Researcher: The target is a phage tail assembly protein from Neisseriaceae, and the sequence may be only one domain of it. The binder is a 92-residue minibinder made of helices. Here are both sequences.
Target: MAQNEAQKLQENLGVNKVIELFCPVVLADGTRLESVTMRRAKVGDLRAVSHFEGEAAQEIAMLARLCRLVPEDLEDLDLCDYRQLQEFFRTCTEPPVAAGR
Starting binder: SEAEEKAERKFQIILRLTKNSKKARYILRRIAVFEDESEEELLKRLEKILEIAKKKGDKKVVKFIEVLISFLEIMGKEKLIAAIKEILELAQ

Predicted structure:
């Protein structure tokens, strides 16, 4: 119980971003995706996607990972929504917004 | 035990369906992404997929999800996630 509460606090304070999609999609399992919640990338995420060949494939895998999706889920996104994910990822090299402000 | 034998039969069903279906492989990969969620949250996601599949009349997905839920009920989340990872490796 304490571990779950600490995890929830970290998620709320971890500067997760909810990104509303301009063009919602239906995933291959039939579920509808209207928004994504992205977490900030960590160094371990870079390693986790390093086995994909090519910069484009690694980027798609990274963005999917941060949204808790699989790479093929992003292939059906409108590019305007994919760009929203790219922009959030770009900010991950900058310090997060301070909690409570 | 009877529970373990039942779970093994369901493992083999899941493996066979995954080898023969891109959608089944996709569903397993999606579930694996959520391995850190609670068993309750995972069941909720599976039940949502099941509901959608029933409304669409997708009998293959309905059967697949029902077997996954049954395995989850018998063996719990940890064993289901381990089974999924093994099945995805074998189905390559």
């Amino acid at each position: 119980m304490a571990q779950n509460e600490a995890q929830k606090l970290q998620e709320n304070l971890g500067v997760n971003k909810v990104i509303e999609l301009f063009c919602p999609v239906v995933l291959a399992d039939g579920t509808r995706l209207e928004s994504v919640t992205m977490r900030r990338a960590k160094v371990g995420d870079l390693r986790a996607v390093s086995h994909f060949e090519g910069e484009a494939a690694q980027e798609i895998a990274m963005l999917a990972r941060l949204c808790r999706l699989v790479p093929e889920d992003l292939e059906d996104l409108d590019l305007c929504d994919y760009r929203q994910l790219q922009e959030f990822f770009r900010t991950c090299t900058e310090p997060p917004v301070a909690a409570g402000r | 035990s009877e529970a373990e034998e039942k779970a093994e039969r369901k493992f083999q069903i899941i493996l066979r369906l995954t080898k023969n279906s891109k959608k089944a492989r996709y569903i397993l990969r999606r579930i694996a992404v959520f391995e850190d969620e609670s068993e309750e949250e995972l069941l909720k996601r599976l039940e949502k997929i099941l509901e959608i599949a029933k409304k669409k009349g997708d009998k293959k997905v309905v059967k697949f999800i029902e077997v996954l839920i049954s395995f989850l009920e018998i063996m719990g989340k940890e064993k289901l996630i381990a089974a999924i990872k093994e099945i995805l490796e074998l189905a390559q």
What does the binder sit on?

Modeller: It covers a patch built from two stretches of the target. One runs through Ala28 and Asp29 in a loop into Gly30 and Thr31 in a strand. The other runs from Arg68 and Val70 in a loop to Glu72 and Asp73 in a helix. So the patch is largely acidic, with a positive charge at Arg68. The binder meets it mainly with helix 2 and helix 3. Nothing here is measured: both the complexes and the verdicts on binding come from computed models and the scores of their interfaces.

Researcher: The starting design is the baseline, then. The first step is Lys48→Glu, on helix 3. What does reversing that charge do?

Modeller: It is predicted to be tolerated, with a score level with the baseline, which stays as it is. Lys48 rests against the target's Thr31, and Glu48 has no lasting contact. Binder Arg30 picks up packing on the target's Leu69. Thr31 is uncharged, so it may have little preference between the two charges.

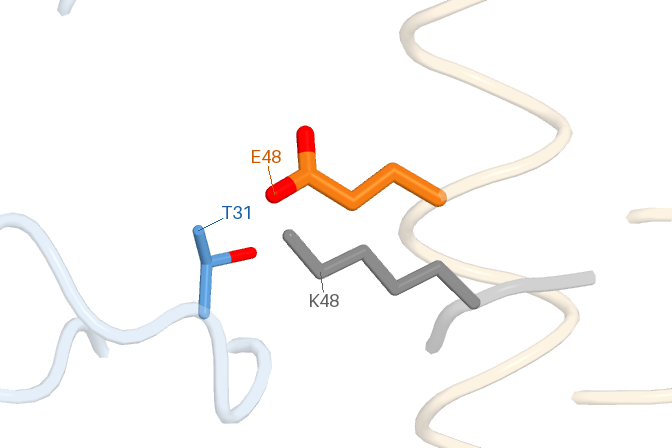
Lys48→Glu beside the target's Thr31, with the old side chain gray, the new one orange and the target blue. Here and below, any dashes link polar atoms that lie close in one sampled model; only those that persist from model to model count as bonds in the text.

Researcher: Next come three mutations together: Arg29→His + Val33→Glu on helix 2, and Ile49→Lys on helix 3.

Modeller: The combination is predicted to be strongly damaging, and the baseline stays. Before it, Arg29 forms a salt bridge with the target's Glu72, Val33 packs on Arg68 and Ile49 packs on Asp29. Afterwards the model gives no reliable placement for any of the new side chains. The mutations arrive together, so the blame can't be divided among them.

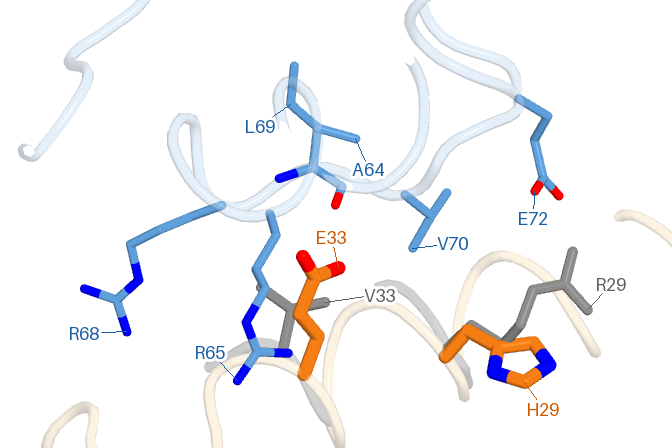
Val33→Glu and Arg29→His, laid onto the earlier pose, near target residues Ala64, Arg65, Arg68, Leu69, Val70 and Glu72.

Researcher: Tyr26→Lys, on helix 2: what happens when an aromatic residue becomes a positive one?

Modeller: Predicted binding is far weaker, so the mutation is dropped. Tyr26 lies against the target's Ala28, Asp29, Val70, Glu72 and Asp73, and hydrogen-bonds to Asp73. Lys26 can't be placed with confidence. Lysine's charge could suit the acidic neighbors, but it probably can't replace the broad aromatic ring.

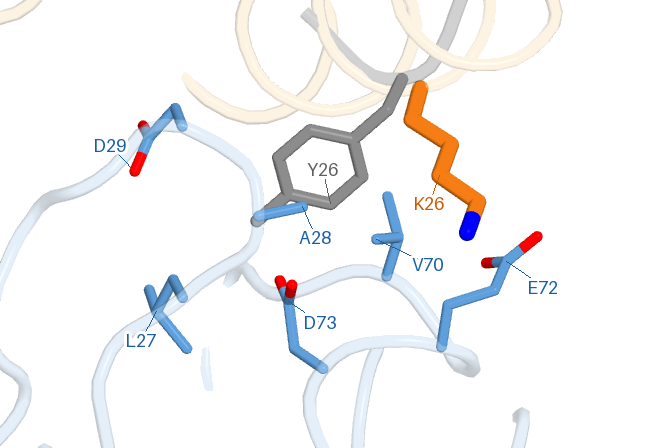
Tyr26→Lys near target residues Leu27, Ala28, Asp29, Val70, Glu72 and Asp73.

Researcher: Ile49→Arg puts a positive charge on helix 3, close to the target's Asp29. Does it help?

Modeller: No, it scores below the baseline, which is kept. Ile49 packs on Asp29, while the model is unsure where Arg49 goes. An opposite charge nearby doesn't guarantee a salt bridge, and the long, charged side chain is probably a poor substitute for a compact, greasy one.

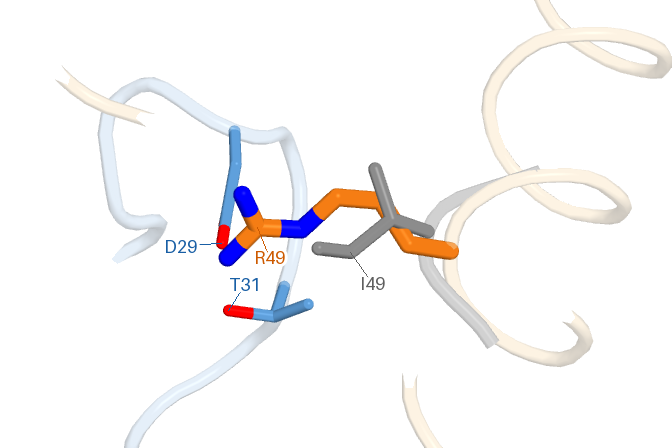
Ile49→Arg, laid onto the earlier pose, near the target's Asp29 and Thr31.

Researcher: Phe34→Met, also on helix 2, trades an aromatic side chain for a flexible one.

Modeller: This mutation is predicted to be advantageous and becomes part of the baseline. The contacts don't readily say why. Phe34 packs on the target's Arg68, and Met34 has no steady contact of its own. Elsewhere, the side chain of binder Arg45 gains a hydrogen bond to the backbone of Arg68, but whether that accounts for the gain is unclear.

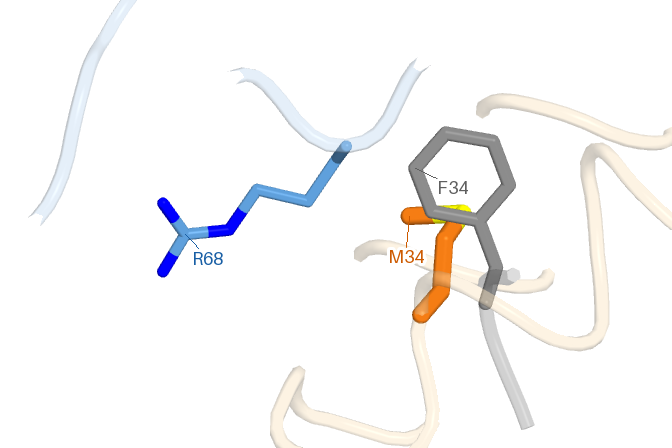
Phe34→Met beside the target's Arg68.

Researcher: With Met34 in place, Ile49→Val trims the helix 3 side chain slightly.

Modeller: It is predicted to be neutral, and the baseline keeps Ile49. Valine packs on the target's Asp29 just as isoleucine does, which fits two side chains so alike in shape and greasiness. Around it, Arg30 gains packing on Leu69 and Val70, while Arg45 loses its hydrogen bond to the Arg68 backbone.

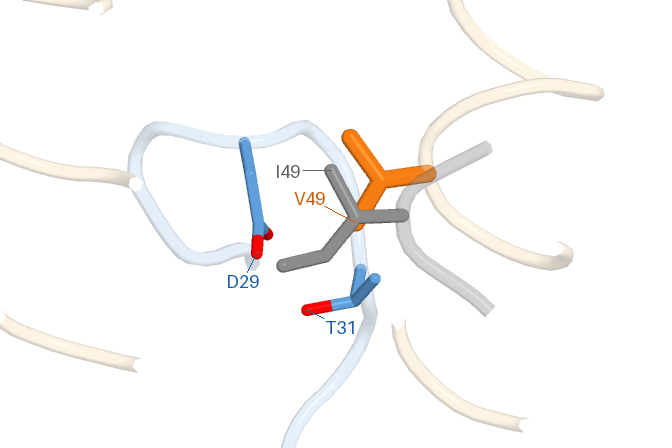
Ile49→Val near the target's Asp29 and Thr31.

Researcher: Val33→Ala shortens a side chain on helix 2.

Modeller: Predicted binding is stronger, and Ala33 joins the baseline. Both residues pack on the target's Arg68. What differs is nearby: Arg30 now packs on Leu69 and Val70 and forms a salt bridge with Asp73, although Arg45 loses its bond to the Arg68 backbone. The smaller alanine may leave Arg30 freer to settle on the target.

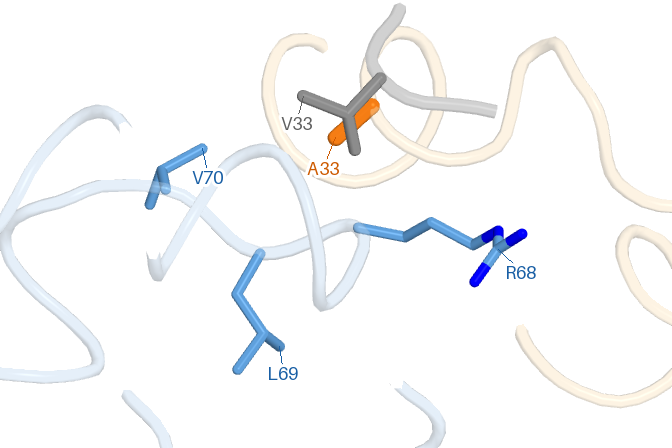
Val33→Ala near the target's Arg68, Leu69 and Val70.

Researcher: Arg29→Met, on helix 2, removes a charge but keeps a long side chain.

Modeller: The mutation is predicted to be damaging, so Arg29 stays. In the baseline, Arg29 packs on the target's Val70 and forms a salt bridge with Glu72. Met29 keeps the packing but can't make the salt bridge, which probably matters on so acidic a surface. Arg30 shifts too, gaining a hydrogen bond to Thr31 but losing its contacts with Leu69 and Asp73.

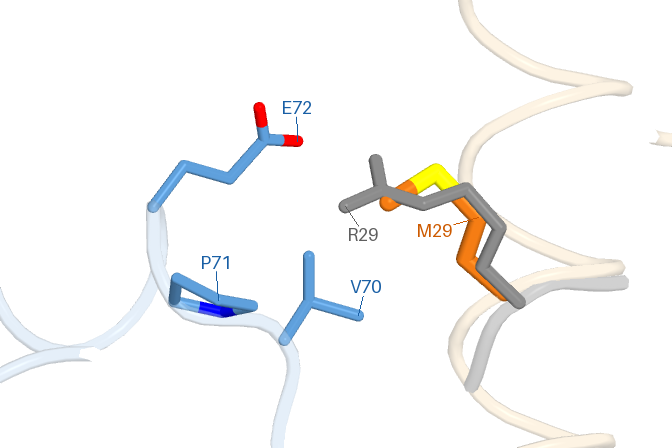
Arg29→Met near the target's Val70, Pro71 and Glu72.

Researcher: Leu90→Ile is on helix 5, near the end of the chain.

Modeller: It makes no real difference to the predicted score, and the baseline is unchanged. Neither side chain has a steady contact with the target, and the two are similar in size and polarity. Lys48 does lose its packing on Thr31, without visible cost.

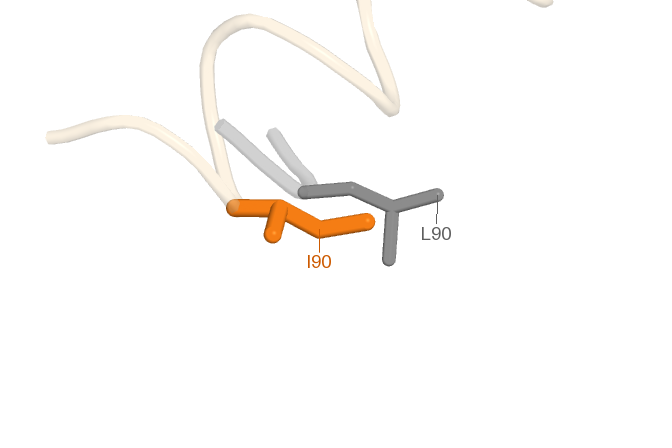
Leu90→Ile, with no target residue close enough to be drawn.

Researcher: Glu37→Leu, in the loop after helix 2, swaps a negative charge for a greasy side chain.

Modeller: It scores above the baseline and is carried forward. Glu37 packs on the target's Arg68 and pairs with its charge. Leu37 gives up the salt bridge but still packs there. Perhaps a greasy side chain against the long arm of Arg68 is worth more here than the charge pair. Lys48 also loses its packing on Thr31.

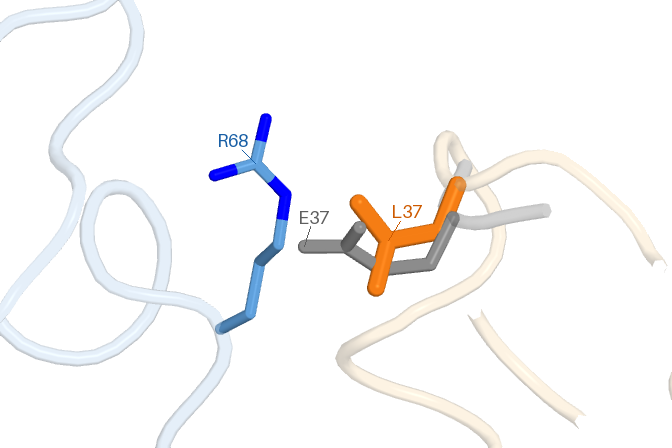
Glu37→Leu beside the target's Arg68.

Researcher: Another combination: Tyr26→Arg + Ala33→Asp on helix 2, with Lys48→Gly on helix 3.

Modeller: Together they are predicted to be severely damaging, and all are discarded. Tyr26 had packed on the target's Ala28, Asp29, Val70 and Asp73, with a hydrogen bond to Asp73; Ala33 had packed on Arg68; Lys48 had only grazed Thr31. None of the replacements is placed reliably. Losing Tyr26 is a plausible contributor, since Tyr26→Lys alone also fails badly, but this step can't isolate it.

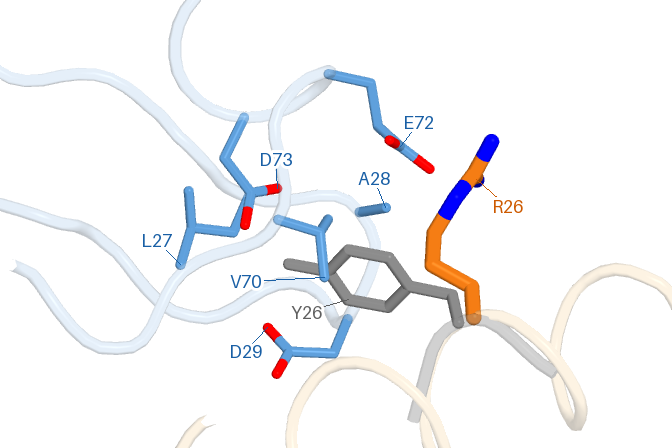
Tyr26→Arg, laid onto the earlier pose, near target residues Leu27, Ala28, Asp29, Val70, Glu72 and Asp73.

Researcher: Leu37→Asn tests a small polar side chain in the loop.

Modeller: Predicted binding is weaker, and Leu37 remains. Leucine packs on the target's Arg68, whereas asparagine makes only slight contact with it. Ala33 gains packing on Leu69 and Lys48 on Thr31, yet these don't make up the difference. Asparagine is probably too polar to replace the greasy contact.

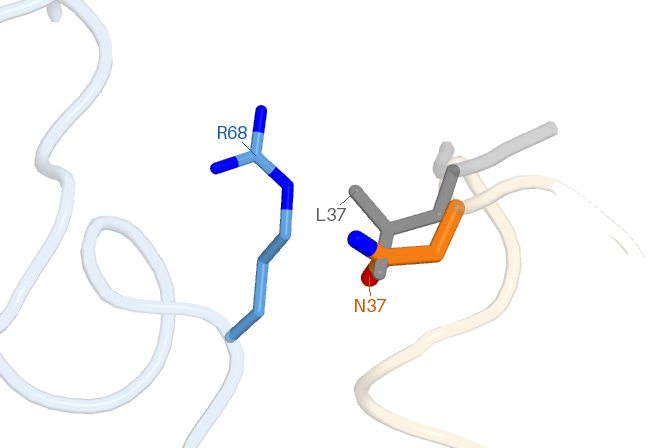
Leu37→Asn beside the target's Arg68.

Researcher: Lys60→Asp reverses a charge on helix 4.

Modeller: It is predicted to be tolerated, with no meaningful change, so the baseline stands. Position 60 has no steady contact with the target before or after, which is probably why the charge matters so little.

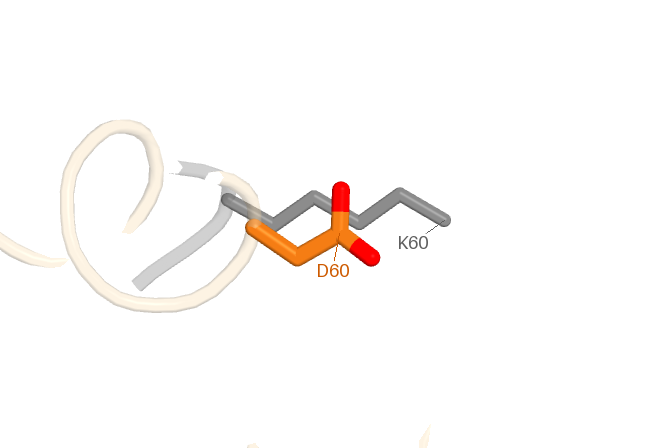
Lys60→Asp, with no target residue near enough to be drawn.

Researcher: And Thr18→Ala, on helix 1?

Modeller: The score again matches the baseline, which is retained. Residue 18 doesn't steadily touch the target in either form. Arg29 loses its packing on Val70, but the prediction shows no penalty for that.

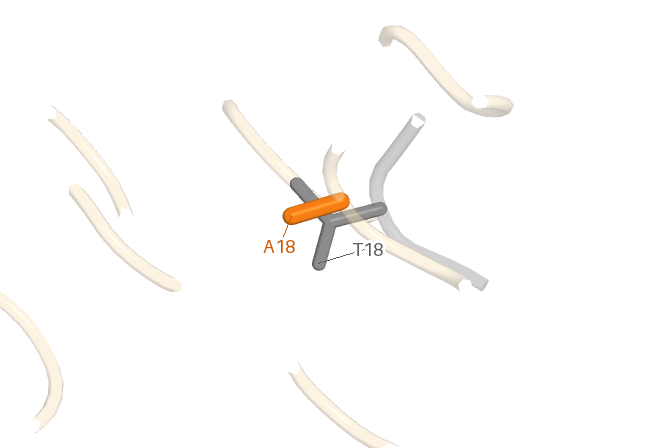
Thr18→Ala, with no target residue near enough to be drawn.

Researcher: Three more at once: Lys6→Ile on helix 1, and Arg45→Tyr + Lys48→Glu on helix 3.

Modeller: The set is predicted to be advantageous and enters the baseline whole. Arg45 has no steady contact, while Tyr45 packs on the target's Asp29 and hydrogen-bonds to it. Residue 48 goes from grazing Thr31 to packing on it, and residue 6 stays clear of the target. Tyr45 offers the most visible new contact, but no step tests it alone. Lys48→Glu by itself was neutral in the starting design.

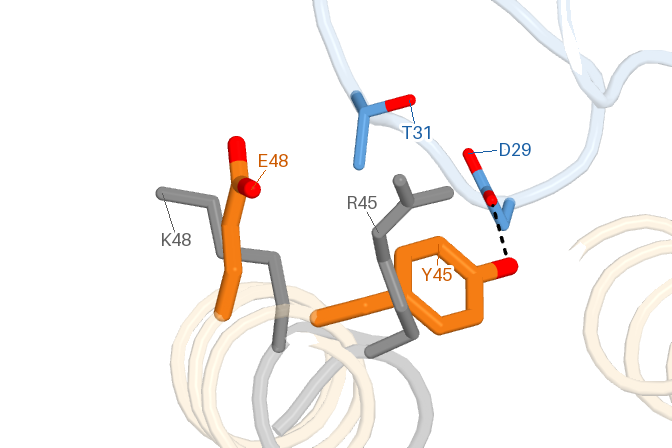
Arg45→Tyr and Lys48→Glu near the target's Asp29 and Thr31.

Researcher: Tyr26→Phe keeps the ring at position 26 and removes only the hydroxyl.

Modeller: Even so, it is predicted to be strongly damaging, and Tyr26 stays. Phe26 still packs on the target's Ala28, Asp29, Val70 and Asp73. The listed difference is the lost hydrogen bond to Asp73, so the ring alone seems not to be enough: an acidic partner probably needs a polar group facing it.

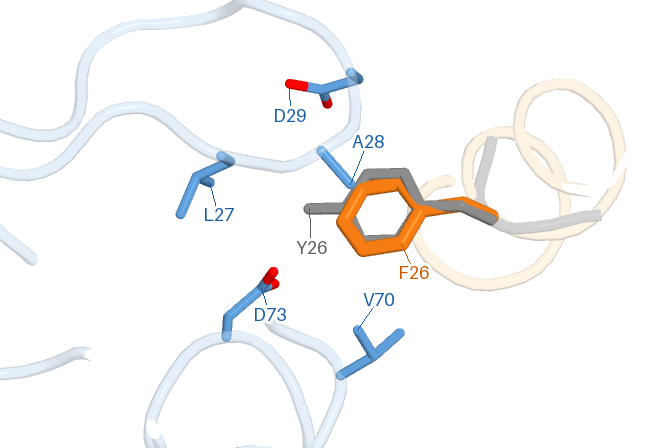
Tyr26→Phe near target residues Leu27, Ala28, Asp29, Val70 and Asp73.

Researcher: Then Asn20→Gly on helix 1 + Ser38→Tyr in the loop + Leu72→Ile on helix 4.

Modeller: As a group they leave the predicted score about where it was, and the baseline doesn't change. None of these positions steadily touches the target before or after, not even with the larger Tyr38. Small opposing effects could still be hidden in the group.

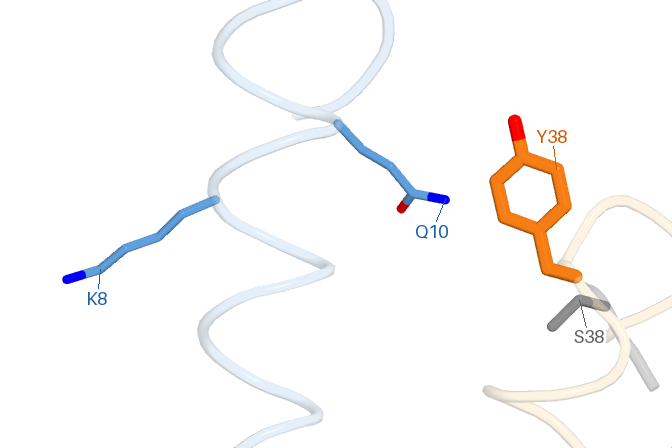
Ser38→Tyr, with the target's Lys8 and Gln10 drawn nearby.

Researcher: Ile49→Val returns, this time alongside Tyr45 and Glu48.

Modeller: The answer is the same as before: predicted to be tolerated, with no clear gain, so Ile49 is kept. Both side chains pack on the target's Asp29, and their similar size and greasiness probably make them interchangeable.

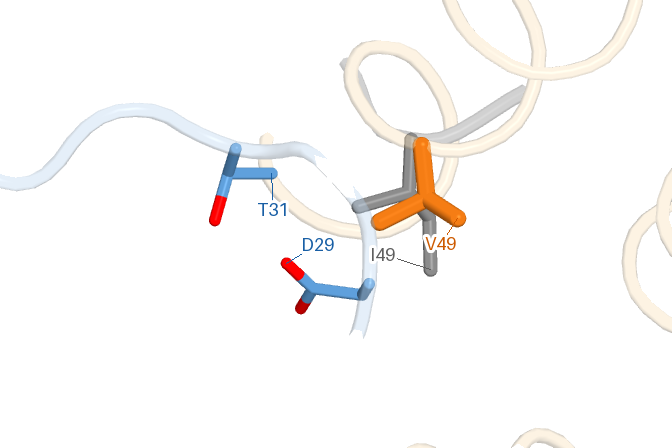
Ile49→Val near the target's Asp29 and Thr31, in the later baseline.

Researcher: Which design comes out on top overall?

Modeller: The one carrying Phe34→Met, Val33→Ala, Glu37→Leu and the trio Lys6→Ile + Arg45→Tyr + Lys48→Glu. It scores far above the starting design, and its interface is modelled with confidence, though whether it really binds is unknown.
Final binder: SEAEEIAERKFQIILRLTKNSKKARYILRRIAAMEDLSEEELLKYLEEILEIAKKKGDKKVVKFIEVLISFLEIMGKEKLIAAIKEILELAQ

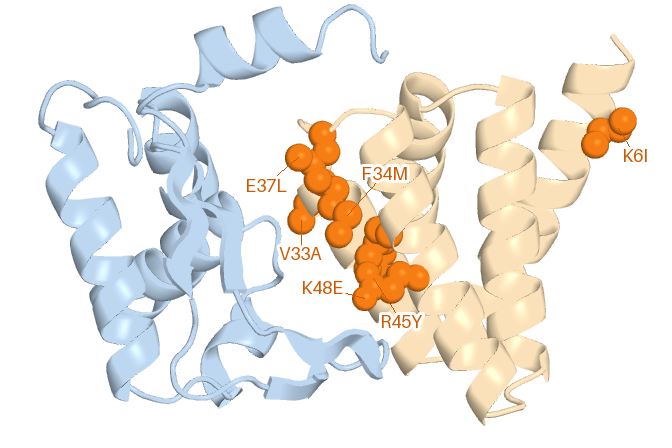
The whole final complex, target pale blue and binder pale orange, with the side chains that differ from the start as orange spheres.

Researcher: So what does this target want from a binder?

Modeller: Above all, the predictions favor a tyrosine at position 26, with its ring against Ala28, Asp29, Val70 and Asp73 and a hydrogen bond to Asp73. Lysine and phenylalanine each fail badly there. Position 29 needs a positive charge for Glu72, since methionine packs but scores lower. Arg30, never mutated, ends up in a salt bridge with Asp29, so it looks worth keeping.

Around Arg68, the predictions favor a small alanine at 33 and a greasy leucine at 37, ahead of glutamate or asparagine. Methionine beats phenylalanine at 34, for reasons the contacts leave open. On helix 3, position 49 wants a compact, greasy side chain: isoleucine or valine serves, arginine doesn't. Tyr45 is promising beside Asp29, but its share of the credit is unproven. Position 48 seems permissive, as lysine and glutamate score alike in the starting design.

What to avoid is trading a well-packed side chain for a charged one just because an opposite charge is near, or giving up the polar contacts to Glu72 and Asp73. Changes away from the interface, such as those at 18, 60 and 90, are predicted to matter little.